A surface that mixes leucine, isoleucine and aromatic side chains with lysines, an aspartate and exposed strand backbone poses a double problem: a binder must cover the nonpolar groups while leaving the polar ones with partners or water. This was the site presented to a nanobody (VHH) by a phosphoglycerate mutase from Pseudomonadota.

Target sequence: MTQTHIILVRHGEAASLWSEHHDPGLSADGIAQADRVSKTFGGKFLSYKLCSSPKSRAIETMKPIALEQAKEFIIQDIFSEIPSHDIQSEHKQEWLQNIFQLPLEELPESVKVWRQDLIQWLESCADNAIITTHFMVINALVSYLTKQNTIAYFYPGYASRTEIWLKGGSLIKLKLGDDKKTVINL

Starting nanobody: QVQLVESGGGLVQAGGSLTLSCVASGRTRIVFMMGWFRQAPGKEREFVAAIDRVHDTTNYADSVKGRFTISRDDAKNTVYLQMNSLKPEETAVYYCAASTDYGPVDEPENYDYWGQGTQVTVSS

This is the structural model for those sequences.
């Protein structure tokens, strides 16, 4: 059976809080974070598919990675952060803290659908990939693979690399990214 | 982030039994593997037994299969090693190990966190 290696890169630090800007790009620190992680992808990753969430902060994190690889990348909606568009901006962080506490079966229906779509993507994935994405996407996938009963599980830092190895759809290796508290952009 | 404290070691006669305990504290919900290793004087640290939370499996070194049992109590964040029919050559310091990464359970380099060890001495 072919082994699949998936590298989930959390976007670098955003330039402003989501409550102040609809789709902020990277801060100066975020740009530096993206540049540093891009240098960790040497020639052995040239065959990897490059994918990004459609958010500016994820795209801007992918750009130096794609430049290092001399390749284009694909934007895919499936890597978008946990759906929160129905939540007022000033309530999003409180709402997210409640989501962290819920058992999987008690998640809002929109979150359950989003999570199930990610799981189906993971189960059908056959390509080695580097993906710039978000805090809750990484958590949802890791939580699923490790059979946790909640959706949030650890704190992947800005531009951290979380690495998943699958063989025949089964998890054979997992390396968590840096576990560091940050602002979570919704 | 994870701290491990072993207990239950001591002196026992050959053929006897001991139960080792390992209590984990800290960020224990992100621990995917826990296991026991041992190191006899002048020897390398060797694998004894492990629990894998991802596939819910237990693994044992061939030398202890059928005599040792690893188990866990998630409510207490504790892993146990029941050691029966102990042999003098099993005299060693027994170490609890844990990992927040996932991989082959029988390789000590895959474990990030280690206890200080508990001495087991099996007399003839």
């Amino acid at each position: 059976m072919t082994q699949t290696h998936i590298i989930l890169v959390r976007h670098g630090e955003a330039a402003s809080l989501w409550s102040e800007h609809h789709d902020p790009g990277l801060s100066a620190d975020g740009i530096a974070q993206a540049d540093r992680v891009s240098k960790t992808f040497g020639g052995k990753f040239l065959s990897y598919k490059l994918c990004s969430s459609p958010k500016s902060r994820a795209i801007e994190t992918m750009k130096p990675i794609a430049l290092e690889q001399a390749k284009e990348f694909i934007i895919q909606d499936i890597f978008s952060e946990i759906p929160s568009h129905d939540i007022q901006s000033e309530h999003k962080q409180e709402w997210l803290q409640n989501i962290f506490q819920l058992p999987l079966e008690e998640l809002p229906e929109s979150v359950k659908v989003w999570r199930q779509d990610l799981i189906q993507w993971l189960e059908s994935c056959a390509d080695n990939a580097i993906i710039t994405t978000h805090f809750m996407v990484i958590n949802a996938l890791v939580s699923y693979l490790t059979k946790q009963n909640t959706i949030a599980y650890f704190y992947p830092g800005y531009a951290s690399r979380t690495e998943i190895w699958l063989k025949g759809g089964s998890l054979i290796k997992l390396k968590l990214g840096d576990d560091k508290k940050t602002v979570i952009n919704l | 982030q994870v701290q491990l404290v072993e207990s239950g070691g001591g002196l026992v006669q050959a053929g006897g039994s001991l139960t080792l305990s390992c209590v984990a504290s800290g960020r224990t919900r992100i621990v995917f593997m826990m296991g026991w290793f041992r190191q006899a004087p002048g020897k390398e640290r060797e694998f004894v037994a492990a629990i894998d939370r991802v596939h819910d499996t237990t693994n044992y070194a061939d030398s202890v299969k059928g005599r040792f049992t690893i188990s866990r109590d998630d409510a207490k964040n504790t892993v146990y090693l029941q050691m029966n029919s102990l042999k003098p050559e099993e005299t060693a310091v027994y170490y609890c190990a844990a990992s927040t990464d996932y991989g082959p359970v029988d390789e000590p380099e895959n474990y990030d966190y280690w206890g200080q060890g508990t001495q087991v001495t099996v007399s003839s």

All structures and binding effects described here were computed, and none was measured. Numbering runs sequentially along each chain, not by an antibody scheme, and residues belong to the binder unless marked as the target's.

All three binding loops initially reached the site. CDR1 met target Thr146, Tyr153 and their neighbours, with Arg27 forming a salt bridge to target Asp179. CDR2 met target Thr146, Lys147 and Leu171, while CDR3 lay along target Leu171 to Leu176. A script made each candidate by introducing replacements into the running best.

## Candidate 1: Tyr102→Trp

In CDR3, Tyr102 rested against target Leu171, Ile172, Lys173 and Leu174, and its backbone hydrogen-bonded to that of target Leu174. With Tyr102→Trp, computed binding went down sharply. No reliable bound pose emerged, so it could only be inferred that the larger indole fitted poorly against this strand.

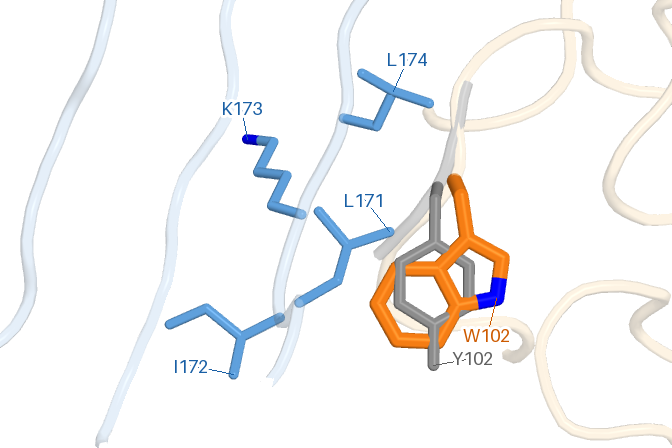
Tyr102→Trp beside target Leu171 to Leu174, with the old side chain gray, the new one orange and target residues blue. These views use one predicted model apiece and draw its polar contacts as dashes; a bond that most other predictions lack is treated as absent in the text.

## Candidate 2: Ile30→Leu and Asp101→Tyr

Ile30 in CDR1 lay against target Tyr153, while Asp101 in CDR3 contacted target Lys175 and hydrogen-bonded to the backbone of target Leu176. Replacing them with leucine and tyrosine, respectively, weakened the modelled interaction. The pose was uncertain. Loss of the aspartate's hydrogen bond was a plausible cause, but the two effects could not be separated.

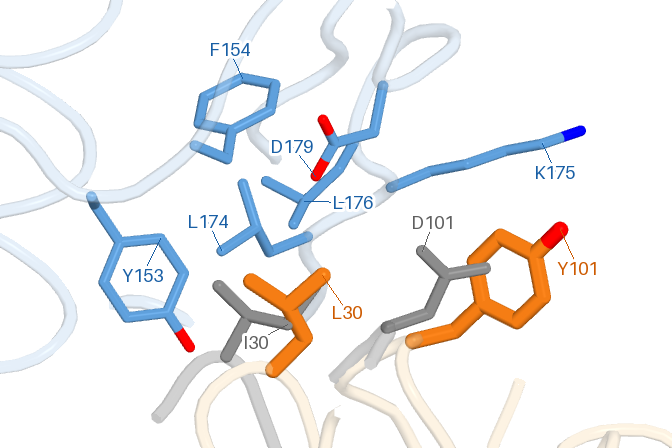
Ile30→Leu and Asp101→Tyr with target Tyr153, Lys175 and Leu176.

## Candidate 3: Tyr102→Asp and Gly103→Trp

Aspartate replaced the strand-covering Tyr102, and tryptophan replaced Gly103, which only grazed target Ile172. The pair was predicted to be severely damaging, and the binder could not be placed with confidence. A carboxylate would be a poor cover for nonpolar side chains, although added bulk at the glycine may also have distorted CDR3.

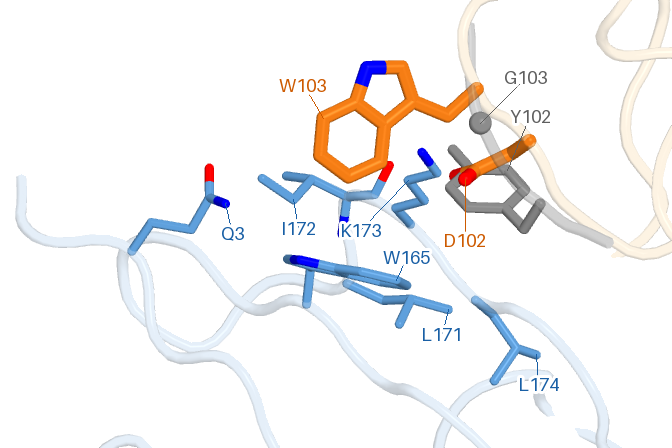
Tyr102→Asp and Gly103→Trp, laid onto the earlier design's pose, near target Leu171 to Leu174.

## Candidate 4: Phe32→Trp

Phe32 in CDR1 sat among target Thr146, Tyr153, Leu174 and Leu176. Enlarging it to tryptophan made the modelled interaction much weaker. There was no dependable structure to inspect, but the result suggested limited room among these residues.

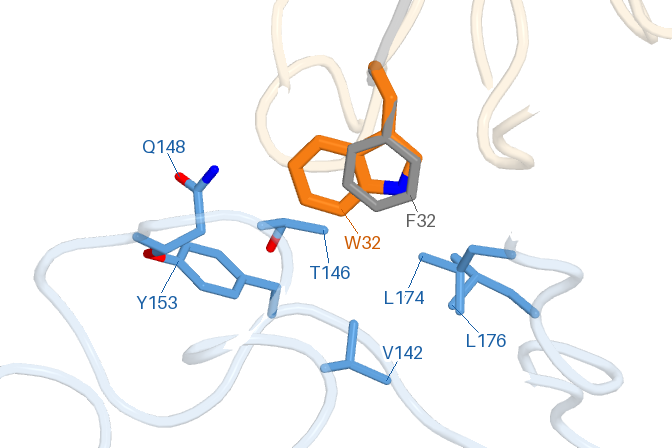
Phe32→Trp among target Thr146, Tyr153, Leu174 and Leu176.

## Candidate 5: Asp101→Phe

Asp101, the partner of target Lys175 and the target Leu176 backbone, was this time replaced alone, by phenylalanine. Computed binding went down, leaving no trustworthy pose. A phenyl ring can neither reproduce the carboxylate's hydrogen bonding nor complement a nearby lysine's charge, which may explain the loss.

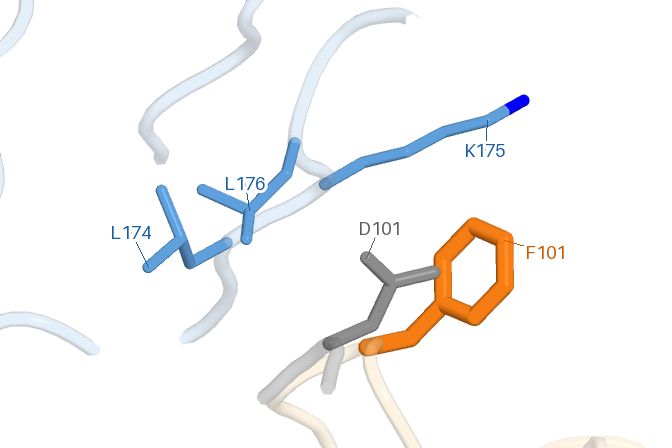
Asp101→Phe next to target Leu174, Lys175 and Leu176.

## Candidate 6: Tyr102→Phe and Gly103→Arg

These replacements removed the hydroxyl from the ring lying on the target strand and put arginine where glycine had brushed target Ile172. Computed binding fell steeply, and the starting design remained the running best. The binding geometry was unresolved. The hydroxyl may have mattered, or the loop may have needed glycine's small size and flexibility.

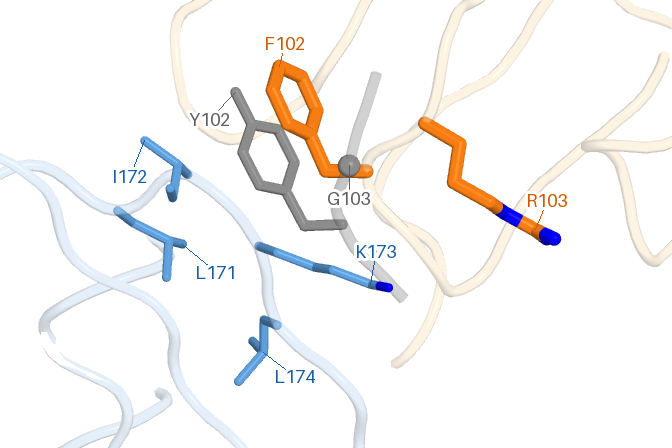
Tyr102→Phe and Gly103→Arg along target Leu171 to Leu174.

## Candidate 7: Phe32→Leu

Leucine replaced the Phe32 ring that touched target Thr146, Tyr153, Leu174 and Leu176. The change was predicted to be advantageous, and this candidate became the running best. Leu32 kept only the contact with target Thr146, but Arg29 gained a hydrogen bond to the backbone of target Tyr153. A smaller nonpolar side chain may have let CDR1 settle more comfortably.

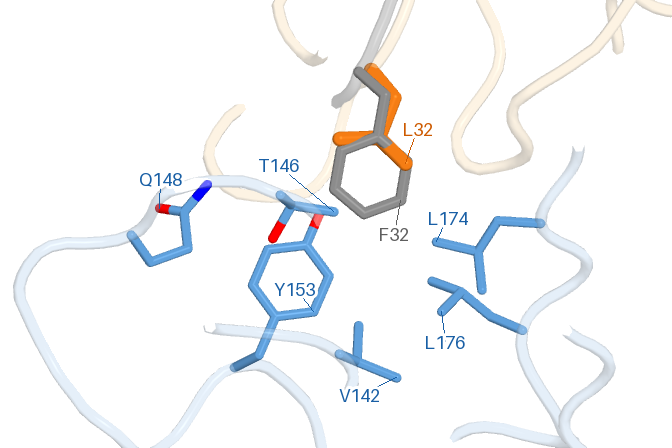
Phe32→Leu with target Thr146, Tyr153, Leu174 and Leu176.

## Candidate 8: Tyr102→Trp

With Leu32 in place, tryptophan again replaced Tyr102, which still covered target Leu171 to Leu174. The modelled interaction got weaker. Trp102 retained the backbone hydrogen bond to target Leu174 but no longer packed against that residue. In CDR2, Val54 lost its backbone hydrogen bond to target Lys147 and its contact with target Leu171, and His55 lost its bond to the target Leu171 backbone. The larger ring apparently disturbed the neighbouring loop's fit.

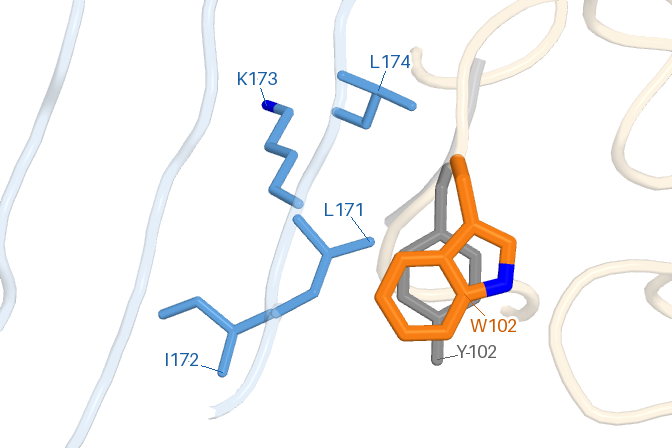
Tyr102→Trp against target Leu171, Ile172, Lys173 and Leu174.

## Candidate 9: Leu32→Arg

Leu32, in contact with target Thr146, was exchanged for arginine. Computed binding went down, even though Arg32 preserved that contact and added a hydrogen bond to target Tyr153. Accommodating a long, charged side chain in tight, largely nonpolar surroundings probably cost more than the bond returned.

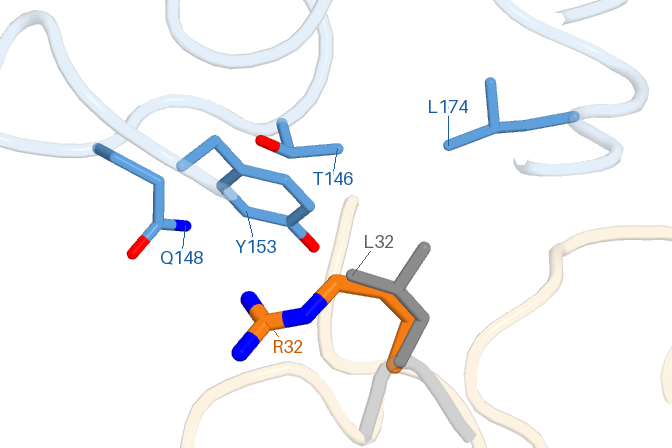
Leu32→Arg near target Thr146, Gln148, Tyr153 and Leu174.

## Candidate 10: Arg53→Tyr and His55→Tyr

In CDR2, Arg53 scarcely reached target Gln148, and His55 hydrogen-bonded to the backbone of target Leu171. When both became tyrosine, the modelled interaction got much stronger, and the pair was carried forward. Tyr55 kept the hydrogen bond and also leaned on target Lys147, whereas Tyr53 made no lasting target contact. Val54 packed against target Thr146 but gave up its backbone hydrogen bond to target Lys147. A ring lying along the lysine's hydrocarbon chain could explain the gain, as could removing a positive charge near that lysine. Neither replacement was tested alone.

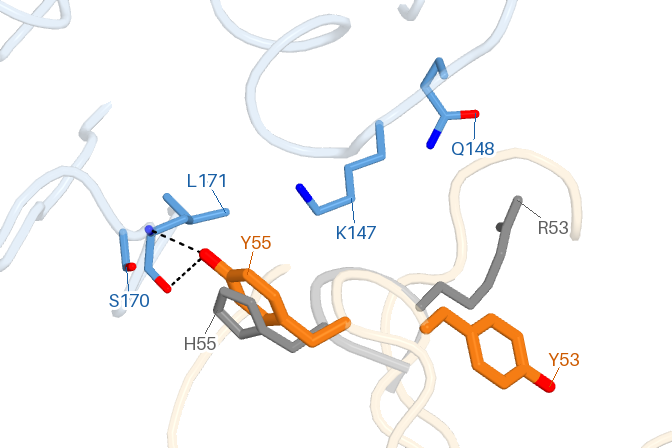
Arg53→Tyr and His55→Tyr with target Lys147, Gln148, Ser170 and Leu171.

## Candidate 11: Arg29→His

Arg29 in CDR1 lay against target Tyr153 and hydrogen-bonded to its backbone. Histidine was predicted to be tolerated, with binding about unchanged, and the running best was retained. His29 made only glancing contact with target Tyr153, suggesting that the arginine's interactions there brought little net benefit.

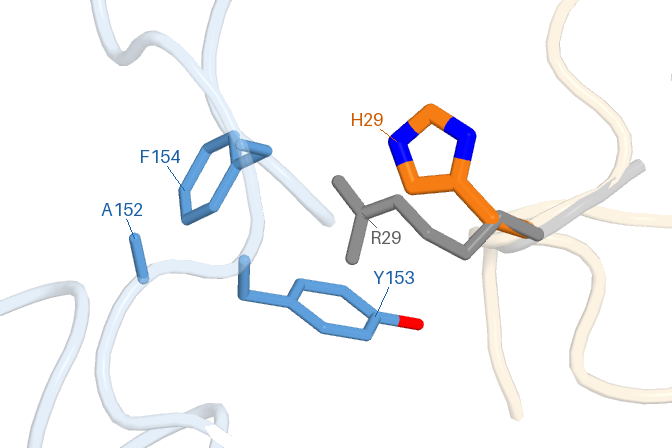
Arg29→His beside target Ala152, Tyr153 and Phe154.

## Candidate 12: Ile30→Arg and Thr100→Arg

Ile30 packed against target Tyr153 and bonded to it through the binder backbone, while Thr100 in CDR3 just reached target Leu176. Arginine at both positions lowered computed binding. Arg30 still contacted target Tyr153 and hydrogen-bonded to its backbone, and Arg100 stayed peripheral. However, Arg29 lost its own bond to that backbone, and Val54 lost contact with target Leu171. Extra positive charge near the arginines of CDR1 may have shifted the loops, through either replacement or both.

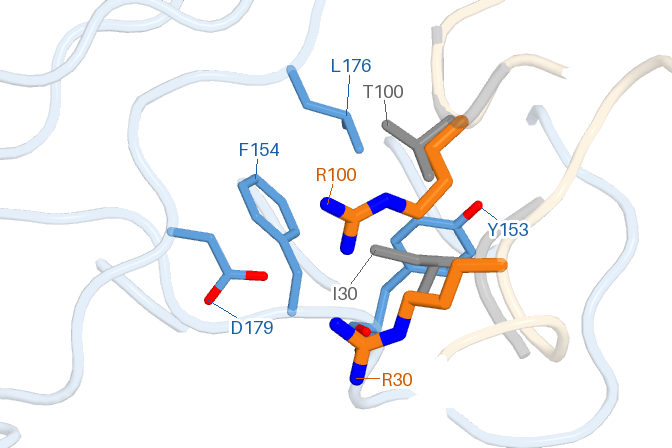
Ile30→Arg and Thr100→Arg with target Tyr153, Phe154, Leu176 and Asp179.

## Candidate 13: Asp101→Glu and Gly103→Asp

Asp101, which engaged target Lys175 and Leu176, was lengthened to glutamate, and Gly103, lightly touching target Ile172 and Lys173, became aspartate. The combination was predicted to be damaging. Asp103 formed a salt bridge with target Lys173, but Glu101 lacked the hydrogen bond to the target Leu176 backbone, and Val54 left target Thr146. The new ion pair seemingly could not repay those losses or the removal of glycine.

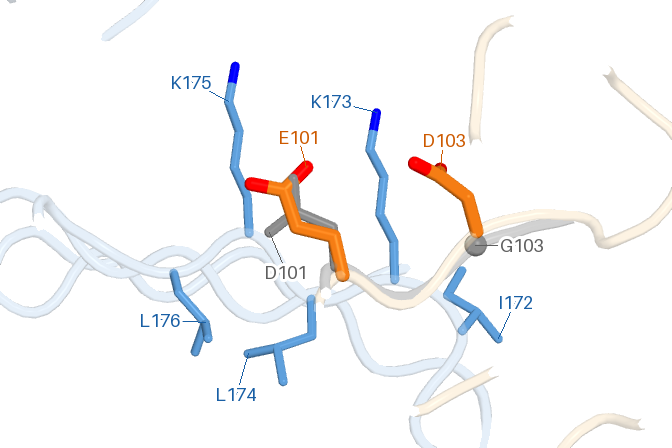
Asp101→Glu and Gly103→Asp along target Ile172 to Leu176.

## Candidate 14: Thr100→Leu

Thr100, in marginal contact with target Leu176, was replaced by leucine alone. Computed binding went up, making this the running best. Leu100 itself still hardly touched the target, so its contacts did not explain the gain. In CDR1, Arg29 packed against target Asp179 and took over the salt bridge from Arg27, Ile30 gained contact with target Gln148, and both Arg29 and Ile30 lost their hydrogen bonds to target Tyr153. The benefit may have come indirectly through this rearrangement.

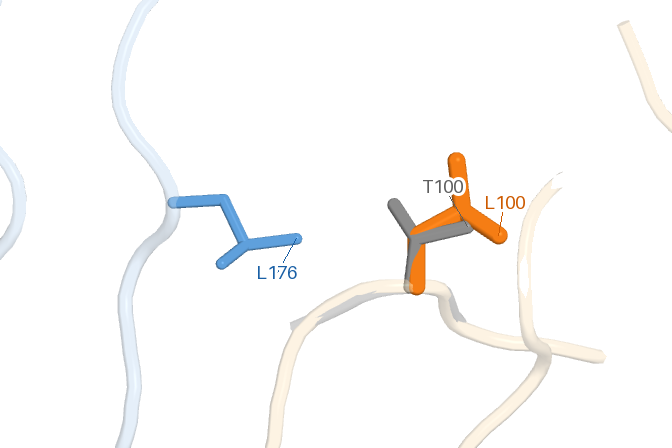
Thr100→Leu beside target Leu176.

## Candidate 15: Tyr55→Trp

Tyr55 rested on target Lys147 and hydrogen-bonded to the target Leu171 backbone. With tryptophan in its place, the modelled interaction became far weaker. Trp55 packed against target Lys147 and Ser170 but lacked the hydrogen bond. Both histidine and tyrosine had made that bond, so a suitably placed polar group probably mattered more than ring area.

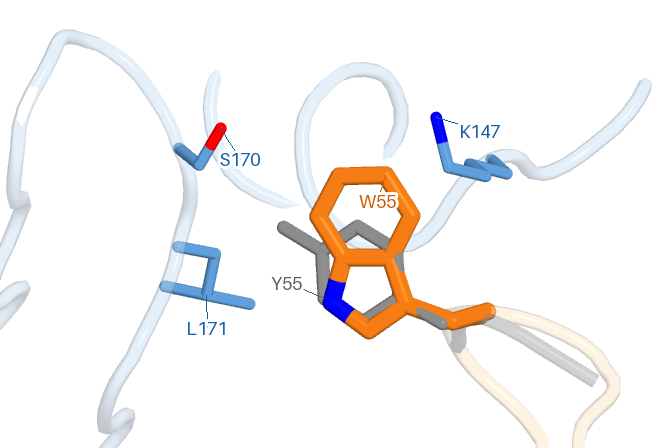
Tyr55→Trp near target Lys147, Ser170 and Leu171.

## Candidate 16: Tyr102→Trp

Tyr102, still lying across target Leu171 to Leu174, was changed to tryptophan in the design carrying Leu100. Computed binding dropped by a large margin. Trp102 again kept the backbone hydrogen bond while losing packing on target Leu174. CDR1 also reverted: Arg27 replaced Arg29 at target Asp179, and Ile30 left target Gln148 and regained its backbone bond to target Tyr153. A poor fit at the strand appeared to spread across the interface.

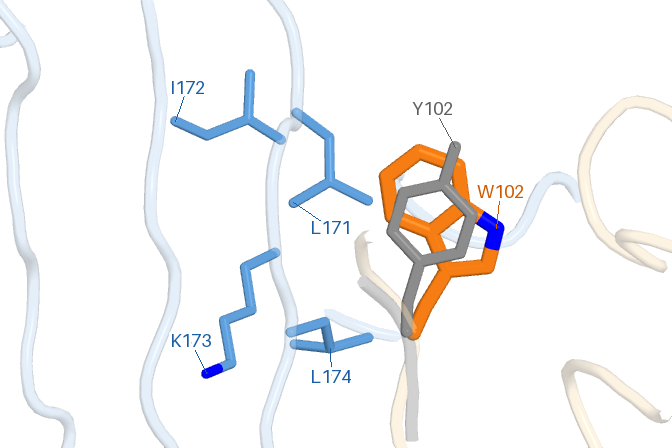
Tyr102→Trp alongside target Leu171 to Leu174.

## Candidate 17: Arg29→His

Histidine again replaced Arg29, which now formed the salt bridge with target Asp179. The replacement was predicted to be damaging and was not kept. His29 merely skimmed target Gln148, Ile30 lost its contact there, and Arg27 resumed the salt bridge. The contrast with candidate 11 suggested that the arginine became valuable once it had an acidic partner.

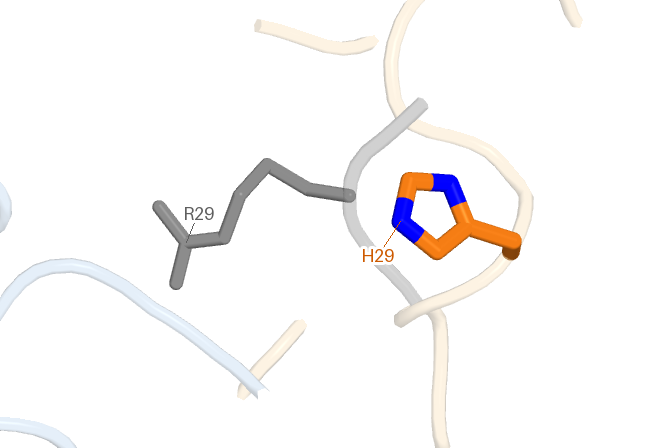
Arg29→His, with the old binder laid onto the new pose and no target residue close enough to be drawn.

## What the predictions favored

The best design overall was candidate 14, which carried Phe32→Leu, Arg53→Tyr, His55→Tyr and Thr100→Leu. Its computed binding was far stronger than that of the starting design, and its interface was predicted with confidence.

Final sequence: QVQLVESGGGLVQAGGSLTLSCVASGRTRIVLMMGWFRQAPGKEREFVAAIDYVYDTTNYADSVKGRFTISRDDAKNTVYLQMNSLKPEETAVYYCAASLDYGPVDEPENYDYWGQGTQVTVSS

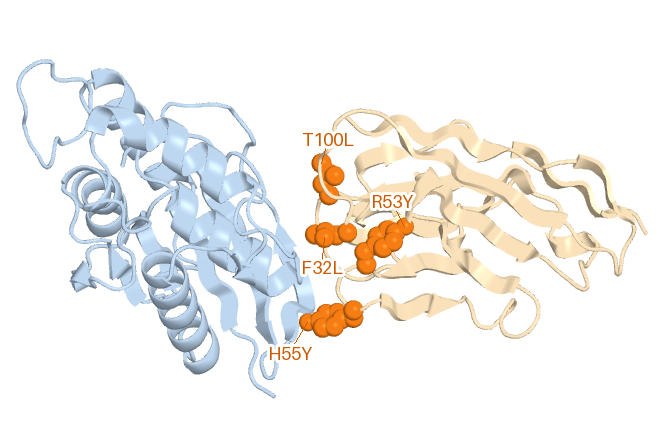
The final complex, with the target pale blue, the binder pale orange and side chains that differ from the start shown as orange spheres.

The predictions favored a binder that both covered the stretch from target Leu171 to Leu176 and hydrogen-bonded to its backbone. Tyr102 supplied broad packing and a backbone bond to target Leu174, the short, acidic Asp101 bonded to target Leu176, and Tyr55 bonded to target Leu171 while resting on target Lys147. Around these, compact nonpolar side chains completed the interface: Leu32 and the unvaried Val54 on target Thr146, and Ile30 on target Gln148 and Tyr153. Leucine was preferred at position 100 and, in its presence, arginine at position 29, opposite target Asp179.

The predictions disfavored tryptophan at positions 32, 55 and 102, arginine at 32 and an aromatic ring at 101. Every candidate that replaced Gly103 or Ile30 also fared worse, although neither was changed alone. A new hydrogen bond or salt bridge did not by itself ensure stronger computed binding, and designs that visibly lost a hydrogen bond to the backbone of target Leu171 or Leu176 were consistently disfavored.